A valine stands out in the tail of the target, a YhbY family RNA-binding protein from Erysipelotrichia, as a hydrophobic side chain flanked by lysines. This tail, a nearby helix and the adjoining strands and loops form the site for a 115-residue nanobody. All structures and outcomes described here are computed, and none has been tested by experiment.

Target sequence: MLSNKDRQELFALSNKLKIRYIIGKDNLSAKVFEMLDKALTANELIKVSINKHAEGEVEFFAKSISEKLGCFLIKIVGRTIVLYRQSPKRKVK

Starting nanobody: EVQLVESGGGLVQTGDSLRLSCAASGSVISISRPAWFRQAPGKQRELVARVINADTTYYADFAKVRFTISRDTAKQTVYLQMSSLRPEDTAVYYCAVRVAQFEYWGQGTQVTVSS

In silico complex, binder last:
């Protein structure tokens, strides 16, 4: 479980992210879930934007993604979702 | 911006124990993957220990028995407990923490083990 302090720090760090993932007319297809799962595994902290071609409210996408991928919802800002999931990376150097 | 400051180094004798500390600015240690590295004169920097996840910590072979990495989230501090120190442990020890894709390093603390 993430504390409020953990969430605040992760959100602050998210403002340094240069890459944003986009969900559009494909909505939450299997390929979109696969893309986001790989992104969380590689980066742990990601931004996902729900553009105008996606059907549904941002809160629906946030809940669906967090439940399916087992990740934390850090913050919603407009139509952008900040997600976090620790990855068992084996990088030792 | 996260900043790391190591302390606790110094001159000790063979067989002594020493605890290094690494204080982090901000509240990041609970979500971090802390590590210790060391660099002896004329050698490349080498990993001593790294927390991989909640259940898994990696230790280099020279450290497996004698060194322990730990953390105190209340104090936002990472530790390296070293025991049975040997002259070959003489090095500058560096704290590093990874939070998501971001990695931060301290400036290092010198450990010198005399025979």

Numbering runs sequentially along each chain and follows no antibody scheme. In the starting model, the binder's Leu47, Ile52 and Tyr58 meet the tail valine, Val92. The first binding loop, CDR1, lies along target Lys5, Asp6, Glu9 and Leu10, and its Arg33 forms a salt bridge with target Glu44. CDR3 covers target Leu13, Lys16 and Leu17 and reaches Asn43 and Leu45. Each round applies its changes to the best design so far, called the template, and is compared with it.

## Round 1: Ile31Phe + Tyr104Arg

Binder Ile31 in CDR1 rests against target Asp6 and Leu10, while Tyr104 in CDR3 grazes target Leu13 and Lys16. The main point about this pair is that it leaves the predicted interaction about the same, so the template stands. Phe31 adds contact with target Leu2 and hydrogen bonds through its backbone to target Tyr84 and Gln86. Arg104 places a positive charge near target Lys16, which may offset any gain.

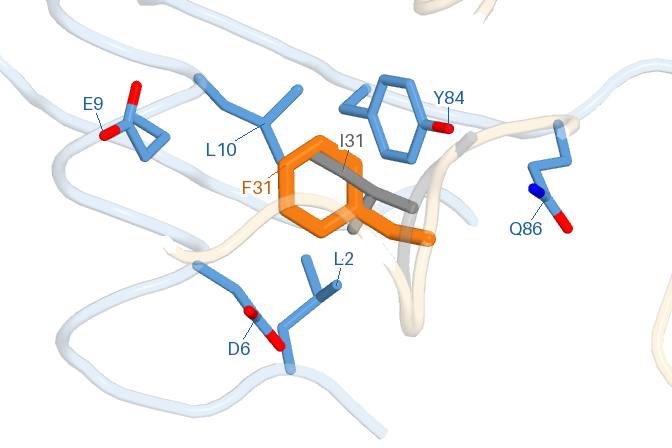
Ile31Phe is shown with the old side chain in gray, the new one in orange, and target residues, including Leu2, Asp6 and Leu10, in blue. Here and below, any dashes link polar atoms that lie close in one sampled model; the text goes by what most predictions agree on, which may be fewer bonds.

## Round 2: Val99Ile

Val99 in CDR3 contacts target Leu13. The Val99Ile variant is predicted to bind more strongly and becomes the template. Ile99 has the same partner, and its extra carbon probably covers the leucine more fully while preserving the branched shape of valine.

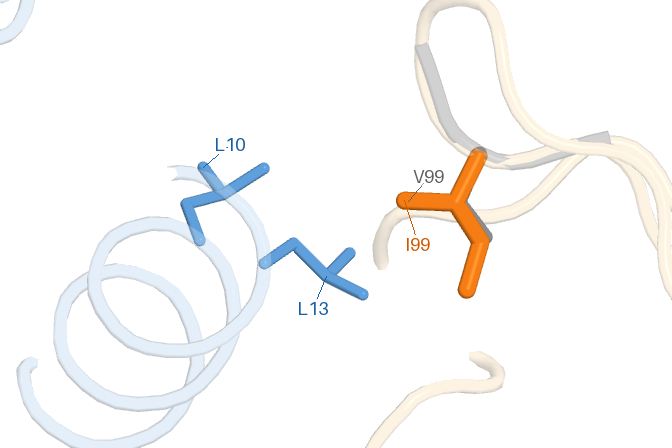
Val99Ile is shown beside target Leu10 and Leu13.

## Round 3: Glu103Asp

Glu103 in CDR3 has no consistent contact with the target. The computed consequence of shortening it is weakened binding, and the change is dropped. Asp103 only brushes target Val92, which binder Phe37 now contacts, and binder Arg50 meets the similarly charged target Lys91. These contacts do not clearly explain the loss.

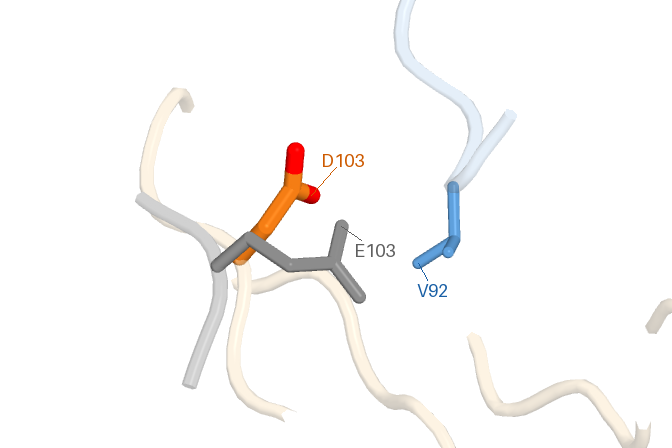
Glu103Asp is shown beside target Val92.

## Round 4: Arg98Ile + Gln101Asn + Phe102Tyr

In CDR3, Arg98 hydrogen bonds to the target backbone at Lys91 and Lys93, Gln101 does so at Asn43 and Leu45, and Phe102 lies against target Lys16 and Leu17. Relative to the template, the combination greatly weakens the modelled association and is discarded.

Ile98 lies along target Arg90, Lys91 and Val92, Asn101 still bonds to target Asn43 and Leu45, and Tyr102 shifts onto target Leu13. Binder Ile99 loses its contact with that leucine, which may contribute, but no single change can be blamed.

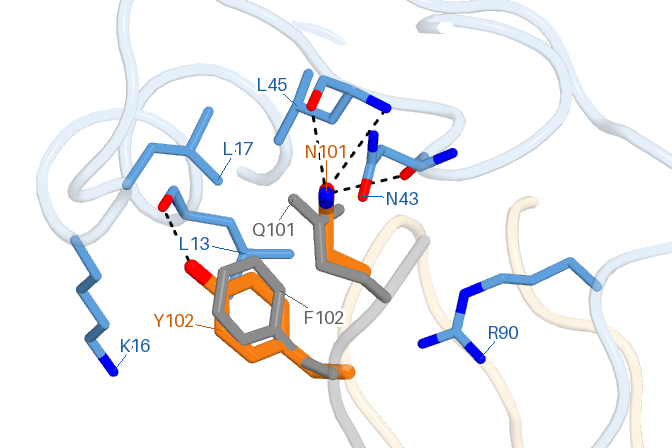
Gln101Asn and Phe102Tyr are shown with target Leu13, Lys16, Leu17, Asn43, Leu45 and Arg90.

## Round 5: Ala100His

Ala100 in CDR3 makes only marginal contact with target Asn43, Glu44 and Leu45. Should it become histidine, recognition of the target is expected to deteriorate sharply, so alanine stays. The variant cannot be placed reliably on the target, leaving no contacts to interpret. One possibility is that the space accepts a methyl group but not an imidazole ring.

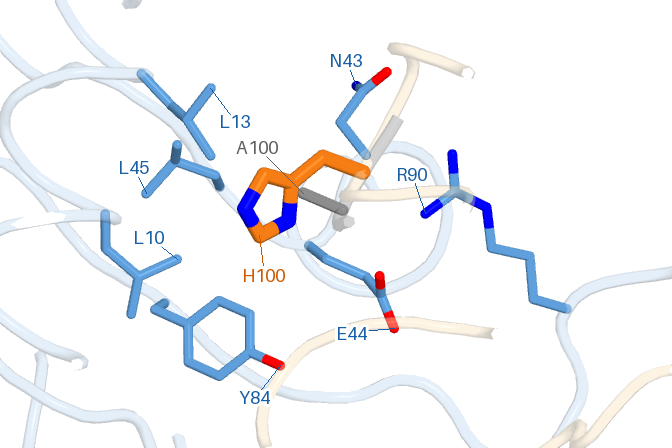
Ala100His is shown among target residues including Asn43, Glu44, Leu45 and Tyr84.

## Round 6: Asn53Val

Asn53 in CDR2 has no stable partner on the target. With valine here, predicted target engagement is reduced, and the template is kept. Val53 touches target Pro88, while the salt bridge between binder Glu1 and target Lys16 disappears. The new nonpolar contact may come with a shift in the binder's seating that costs more elsewhere.

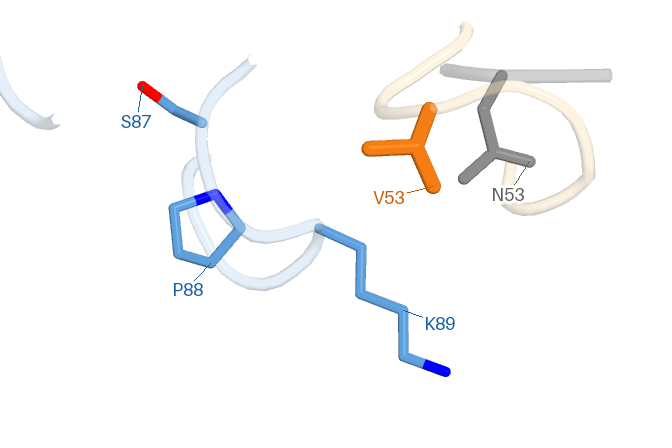
Asn53Val is shown beside target Ser87, Pro88 and Lys89.

## Round 7: Ala54Glu + Gln101Asn + Glu103Asp

Binder Ala54, in CDR2, and Glu103 lack steady contacts, whereas Gln101 bonds to the backbone of target Asn43 and Leu45. The main point about this set is that it weakens the predicted interaction, and it is not carried forward. Glu54 finds no partner, Asn101 bonds to target Ala42, Asn43 and Arg90, and Asp103 forms a salt bridge with target Lys93. The new charge pair is apparently insufficient, although the source of the loss is unresolved.

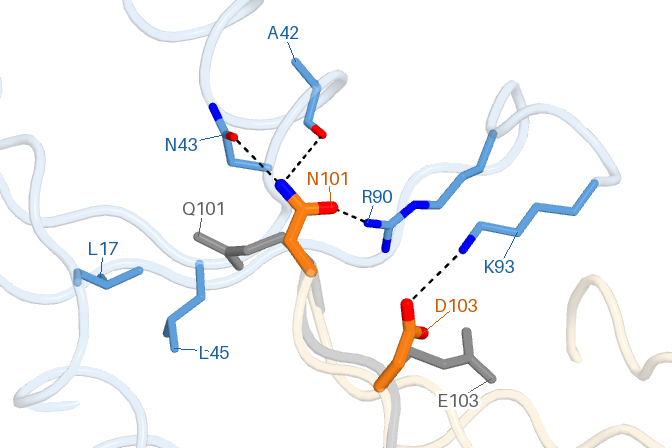
Gln101Asn and Glu103Asp are shown with target residues including Ala42, Asn43, Arg90 and Lys93.

## Round 8: Asn53Val + Phe102Tyr

Binder Asn53 makes no lasting contact, and Phe102 covers target Lys16 and Leu17. The double variant is predicted to bind far less strongly and is set aside. Val53 again meets target Pro88, Tyr102 exchanges target Leu17 for Leu13, and binder Gln101 no longer rests against target Asn43. The loss exceeds that of Asn53Val alone, suggesting that tyrosine adds a cost in this background.

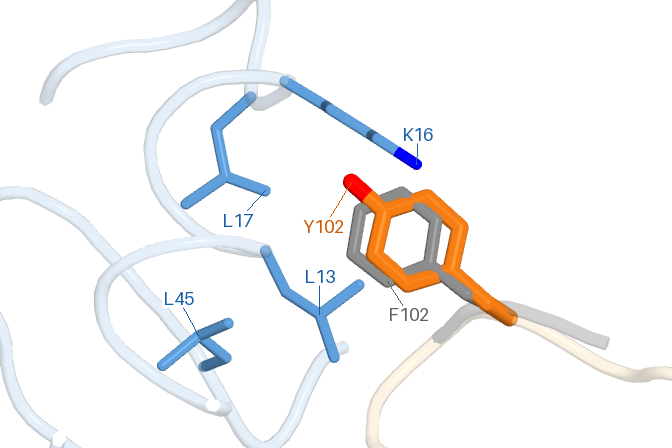
Phe102Tyr is shown with target Leu13, Lys16, Leu17 and Leu45.

## Round 9: Gln101Asn

Binder Gln101 sits against target Asn43 and bonds to the backbone there and at Leu45. The computed consequence of Gln101Asn alone is roughly preserved binding, and the template keeps glutamine. The shorter amide gives up target Leu45 but bonds to the backbone of Ala42 and to Asn43 and Arg90. One polar network appears to replace another of similar value.

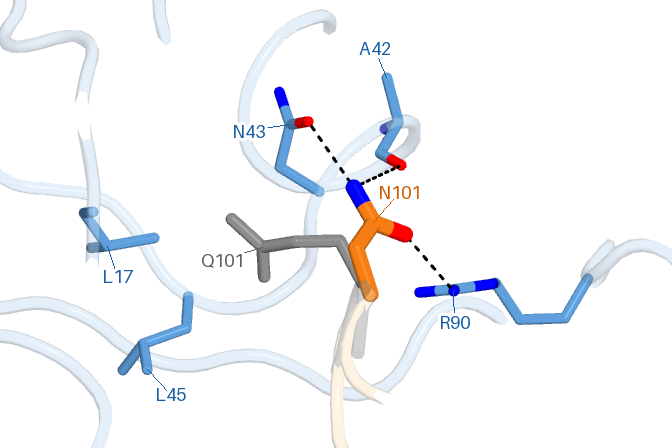
Gln101Asn is shown with target Leu17, Ala42, Asn43, Leu45 and Arg90.

## Round 10: Ser30Arg + Arg98Asp + Ala100His

Binder Ser30, in CDR1, hydrogen bonds to target Asp6, Arg98 holds the backbone of the target's tail, and Ala100 skims target Asn43 to Leu45. Relative to the template, these changes greatly weaken the predicted association and are rejected. No dependable binding geometry emerges. Ala100His behaves similarly alone and could account for the result, so little can be learned about the other two changes.

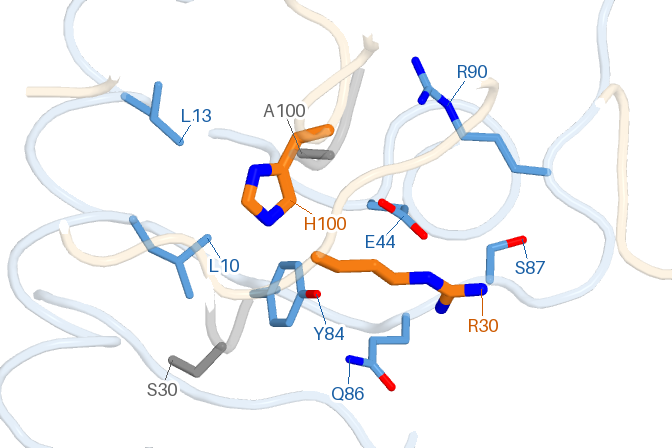
Ala100His and Ser30Arg are shown with target residues including Leu10, Glu44, Tyr84 and Gln86.

## Round 11: Ile52Tyr

Ile52 in CDR2 touches target Val92. The modelled effect of Ile52Tyr is reduced target engagement, and isoleucine is retained. Tyr52 keeps the valine contact and also reaches target Lys89, so the contacts alone do not account for the decline.

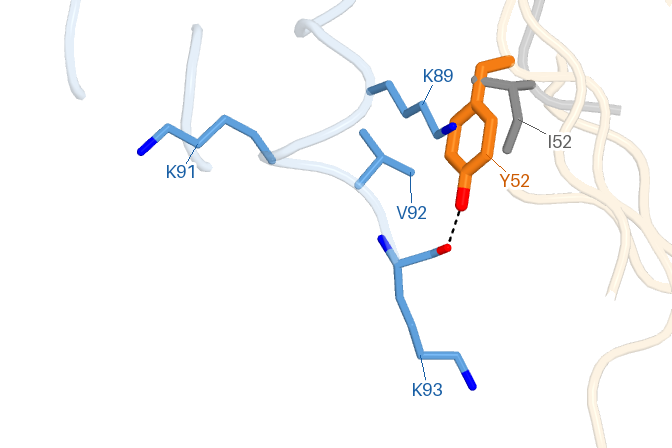
Ile52Tyr is shown beside target Lys89, Lys91, Val92 and Lys93.

## Round 12: Gln101Asn + Phe102Tyr

Binder Gln101 engages target Asn43 and Leu45, and its neighbor Phe102 meets target Lys16 and Leu17. Should both be changed, recognition is expected to deteriorate, so the template stands. Asn101 retains only hydrogen bonding to target Asn43, while Tyr102 lies on target Leu13 and Lys16. Since Gln101Asn alone is about neutral, tyrosine may prevent the shorter amide from forming its substitute network.

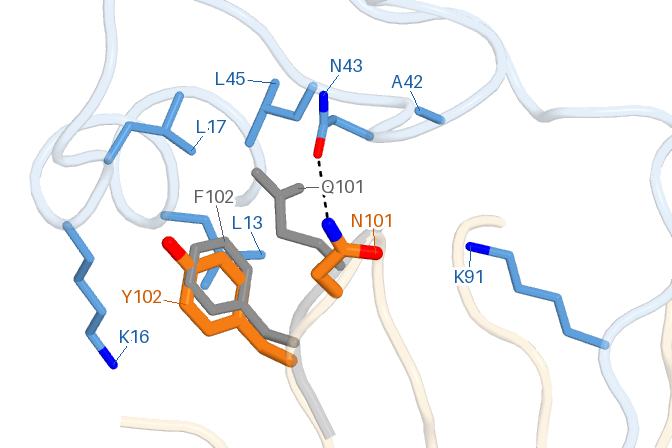
Phe102Tyr and Gln101Asn are shown with target residues including Leu13, Lys16, Asn43 and Leu45.

## Round 13: Ser32Ala + Arg98Ile + Phe102Tyr

Binder Ser32, in CDR1, has no regular target contact, Arg98 bonds to the backbone of target Lys91 and Lys93, and Phe102 touches target Lys16 and Leu17. The main point about this combination is that it strengthens the predicted interaction, and all three changes enter the template.

Ala32 remains without a partner, Ile98 lies along target Arg90, Lys91 and Val92, and Tyr102 covers target Leu13 and Lys16. Binder Arg33, Phe37 and Arg50 gain contacts with target Gln86, Val92 and Lys91, respectively. Replacing a positive charge with a nonpolar surface plausibly suits the basic tail, although no variant isolates this effect. Round 4 shares Arg98Ile + Phe102Tyr, so keeping Gln101, adding Ala32, or both appear to matter.

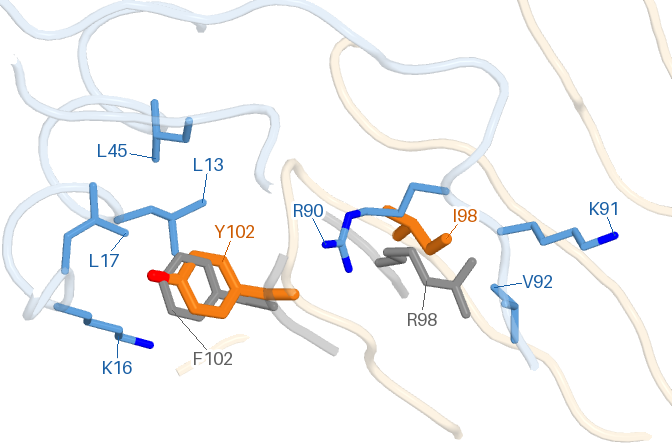
Arg98Ile and Phe102Tyr are shown with target residues including Leu13, Lys16, Arg90, Lys91 and Val92.

## Round 14: Ile98Asp + Gln101Gly + Tyr102Phe

Binder Ile98 lines the target's tail, Gln101 now engages target Asn43, Leu45 and Arg90, and Tyr102 rests on target Leu13 and Lys16. The triple variant is predicted to bind much less strongly and is discarded.

Asp98 forms a salt bridge with target Arg90 but also approaches the negative target Glu44. Gly101 makes almost no contact, while Phe102 keeps the helix contacts and adds target Leu17. Lost packing along the tail and the missing glutamine network are both likely costs, but cannot be separated.

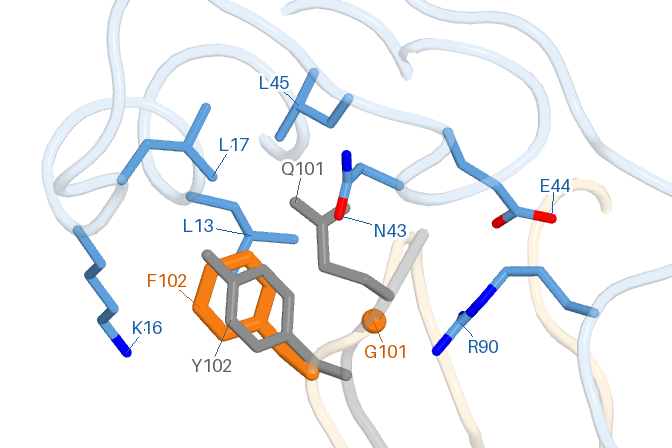
Gln101Gly and Tyr102Phe are shown with target residues including Leu13, Leu17, Asn43, Glu44 and Arg90.

## Round 15: Ser27Asp + Val28Ile + Ile31Val

In CDR1, Ser27 touches target Lys5, Val28 touches target Glu9, and Ile31 meets target Asp6 and Leu10. The computed consequence of changing all three is weakened binding, and none is kept. Asp27 forms a salt bridge with target Lys5, Ile28 has no steady partner, and Val31 turns to target Tyr84 and Gln86. Binder Ile29 takes over contact with target Asp6, Glu9 and Leu10, suggesting a less favorable arrangement of the loop.

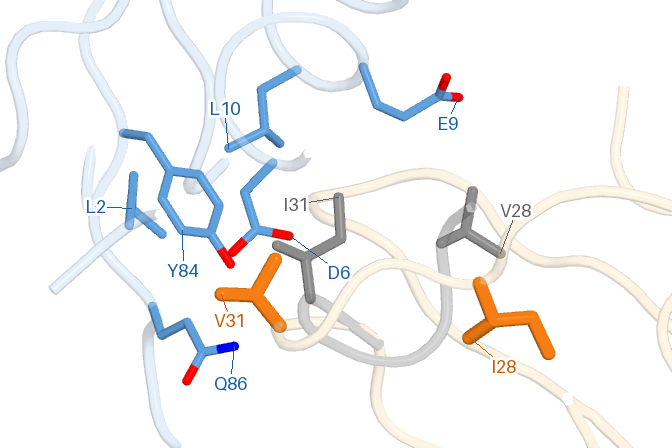
Ile31Val and Val28Ile are shown with target residues including Asp6, Glu9, Leu10, Tyr84 and Gln86.

## Round 16: Ala54Glu + Glu103Asp

Binder Ala54 still lacks a partner, but Glu103 now touches target Val92 and bonds to the backbone of target Lys93. Predicted target engagement improves with this pair, which joins the template.

Glu54 makes no persistent contact. Asp103 keeps the glutamate's interactions and adds a salt bridge with target Arg90, which also gains hydrogen bonds to the backbone of binder Ala100 and Tyr102. The shorter acid may hold this arginine against CDR3, and Glu54 may help through longer-range attraction to the basic tail. Their shares are unknown, and rounds 3 and 7 suggest that the benefit depends on the surrounding sequence.

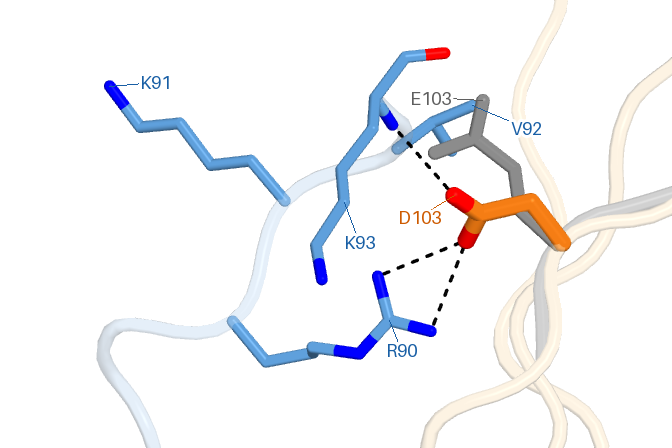
Glu103Asp is shown beside target Arg90, Lys91, Val92 and Lys93.

## Round 17: Ile31Ser

Binder Ile31 sits against target Asp6 and Leu10. Relative to the template, Ile31Ser greatly weakens the modelled association, so isoleucine stays. Ser31 loses both helix contacts and only bonds through its backbone to target Gln86. This single change suggests that nonpolar bulk against the helix is important and that a small polar side chain cannot replace it.

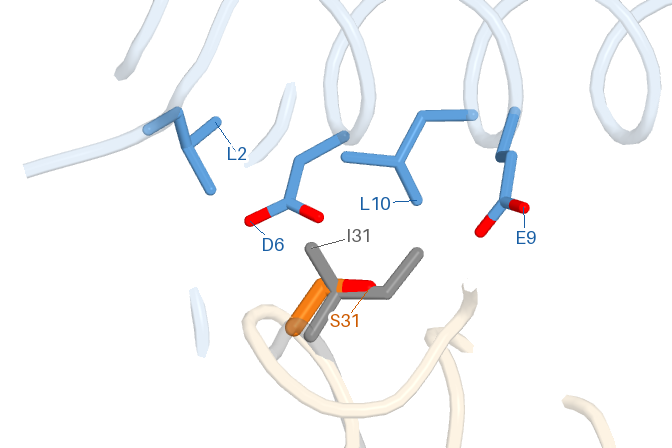
Ile31Ser is shown with target Leu2, Asp6, Glu9 and Leu10.

## Round 18: Tyr102Glu

Binder Tyr102 covers target Leu13 and Lys16, hydrogen bonds to the backbone of that leucine, and bonds through its own backbone to target Arg90. Should it become glutamate, recognition is expected to deteriorate severely, and the change is dropped. Glu102 keeps only the bond to Arg90, and binder Ile99 also loses target Leu13. The helix seems to favor an aromatic surface here over an acid, despite the nearby lysine.

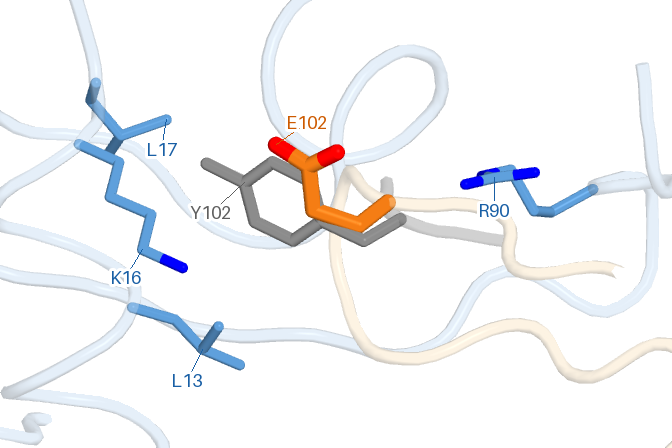
Tyr102Glu is shown with target Leu13, Lys16, Leu17 and Arg90.

## Round 19: Ile31Tyr + Ala35Ser + Ile98Val

Binder Ile31 contacts target Asp6 and Leu10, Ala35 in CDR1 grazes target Val92, and Ile98 runs along target Arg90 to Val92. The main point about this set is that it greatly weakens the predicted interaction, leaving the template unchanged.

Tyr31 adds contacts with target Leu2, Glu9, Tyr84 and Gln86, while Ser35 and Val98 keep their predecessors' partners. Hydrogen bonds are lost from binder Ser30 to target Asp6 and from binder Gln101 to target Asn43, although binder Ser27 gains others. The contacts do not reveal which change is responsible.

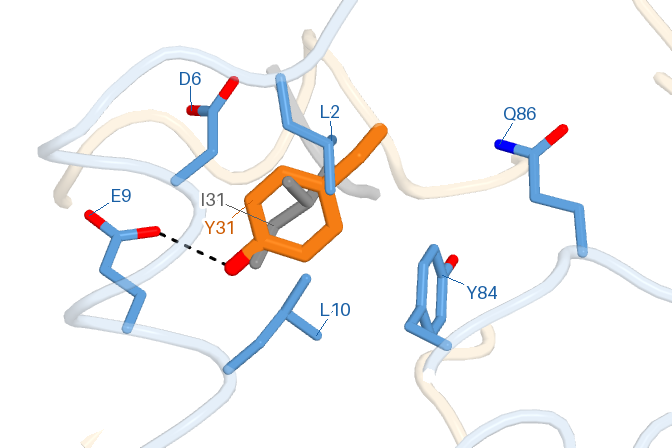
Ile31Tyr is shown with target Leu2, Asp6, Glu9, Leu10, Tyr84 and Gln86.

## The final design and what the predictions favor

The best design is the template from round 16, carrying Ser32Ala + Ala54Glu + Arg98Ile + Val99Ile + Phe102Tyr + Glu103Asp. It is predicted to bind far better than the starting nanobody, and its interface is modelled with confidence.

Final nanobody: EVQLVESGGGLVQTGDSLRLSCAASGSVISIARPAWFRQAPGKQRELVARVINEDTTYYADFAKVRFTISRDTAKQTVYLQMSSLRPEDTAVYYCAVIIAQYDYWGQGTQVTVSS

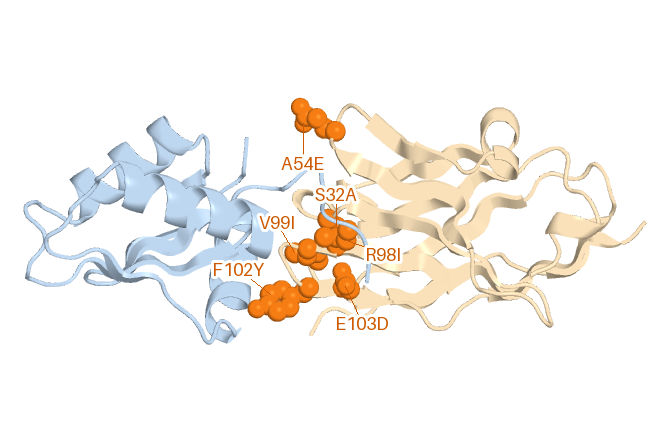
The whole final complex is shown with the target in pale blue, the binder in pale orange, and side chains that differ from the start as orange spheres.

Along the target's helix, the predictions favor nonpolar coverage: isoleucine at binder position 31 against target Asp6 and Leu10, isoleucine at 99 against target Leu13, and an aromatic ring at 102 over target Leu13 and Lys16. Beside target Asn43 to Leu45, they favor a small residue at binder position 100 and glutamine at 101, where asparagine is tolerated alone but in none of the combinations tried. Binder Glu1, Ser30 and Arg33 supply polar links to target Lys16, Asp6 and Glu44, respectively, although none is tested individually.

At the tail, the favored arrangement surrounds target Val92 with binder Phe37, Ala96, Ile98 and Trp105, and holds target Arg90 with binder Asp103 and the CDR3 backbone. The binder's Ile98, Tyr102 and Asp103 each enter as part of a combination and also appear in unfavorable variants, so they are best treated as a matched set.

The predictions argue against histidine at binder position 100, serine at 31, glutamate at 102, tyrosine at 52 and valine at 53. They also caution against adding a salt bridge at the expense of the existing packing and backbone hydrogen bonds.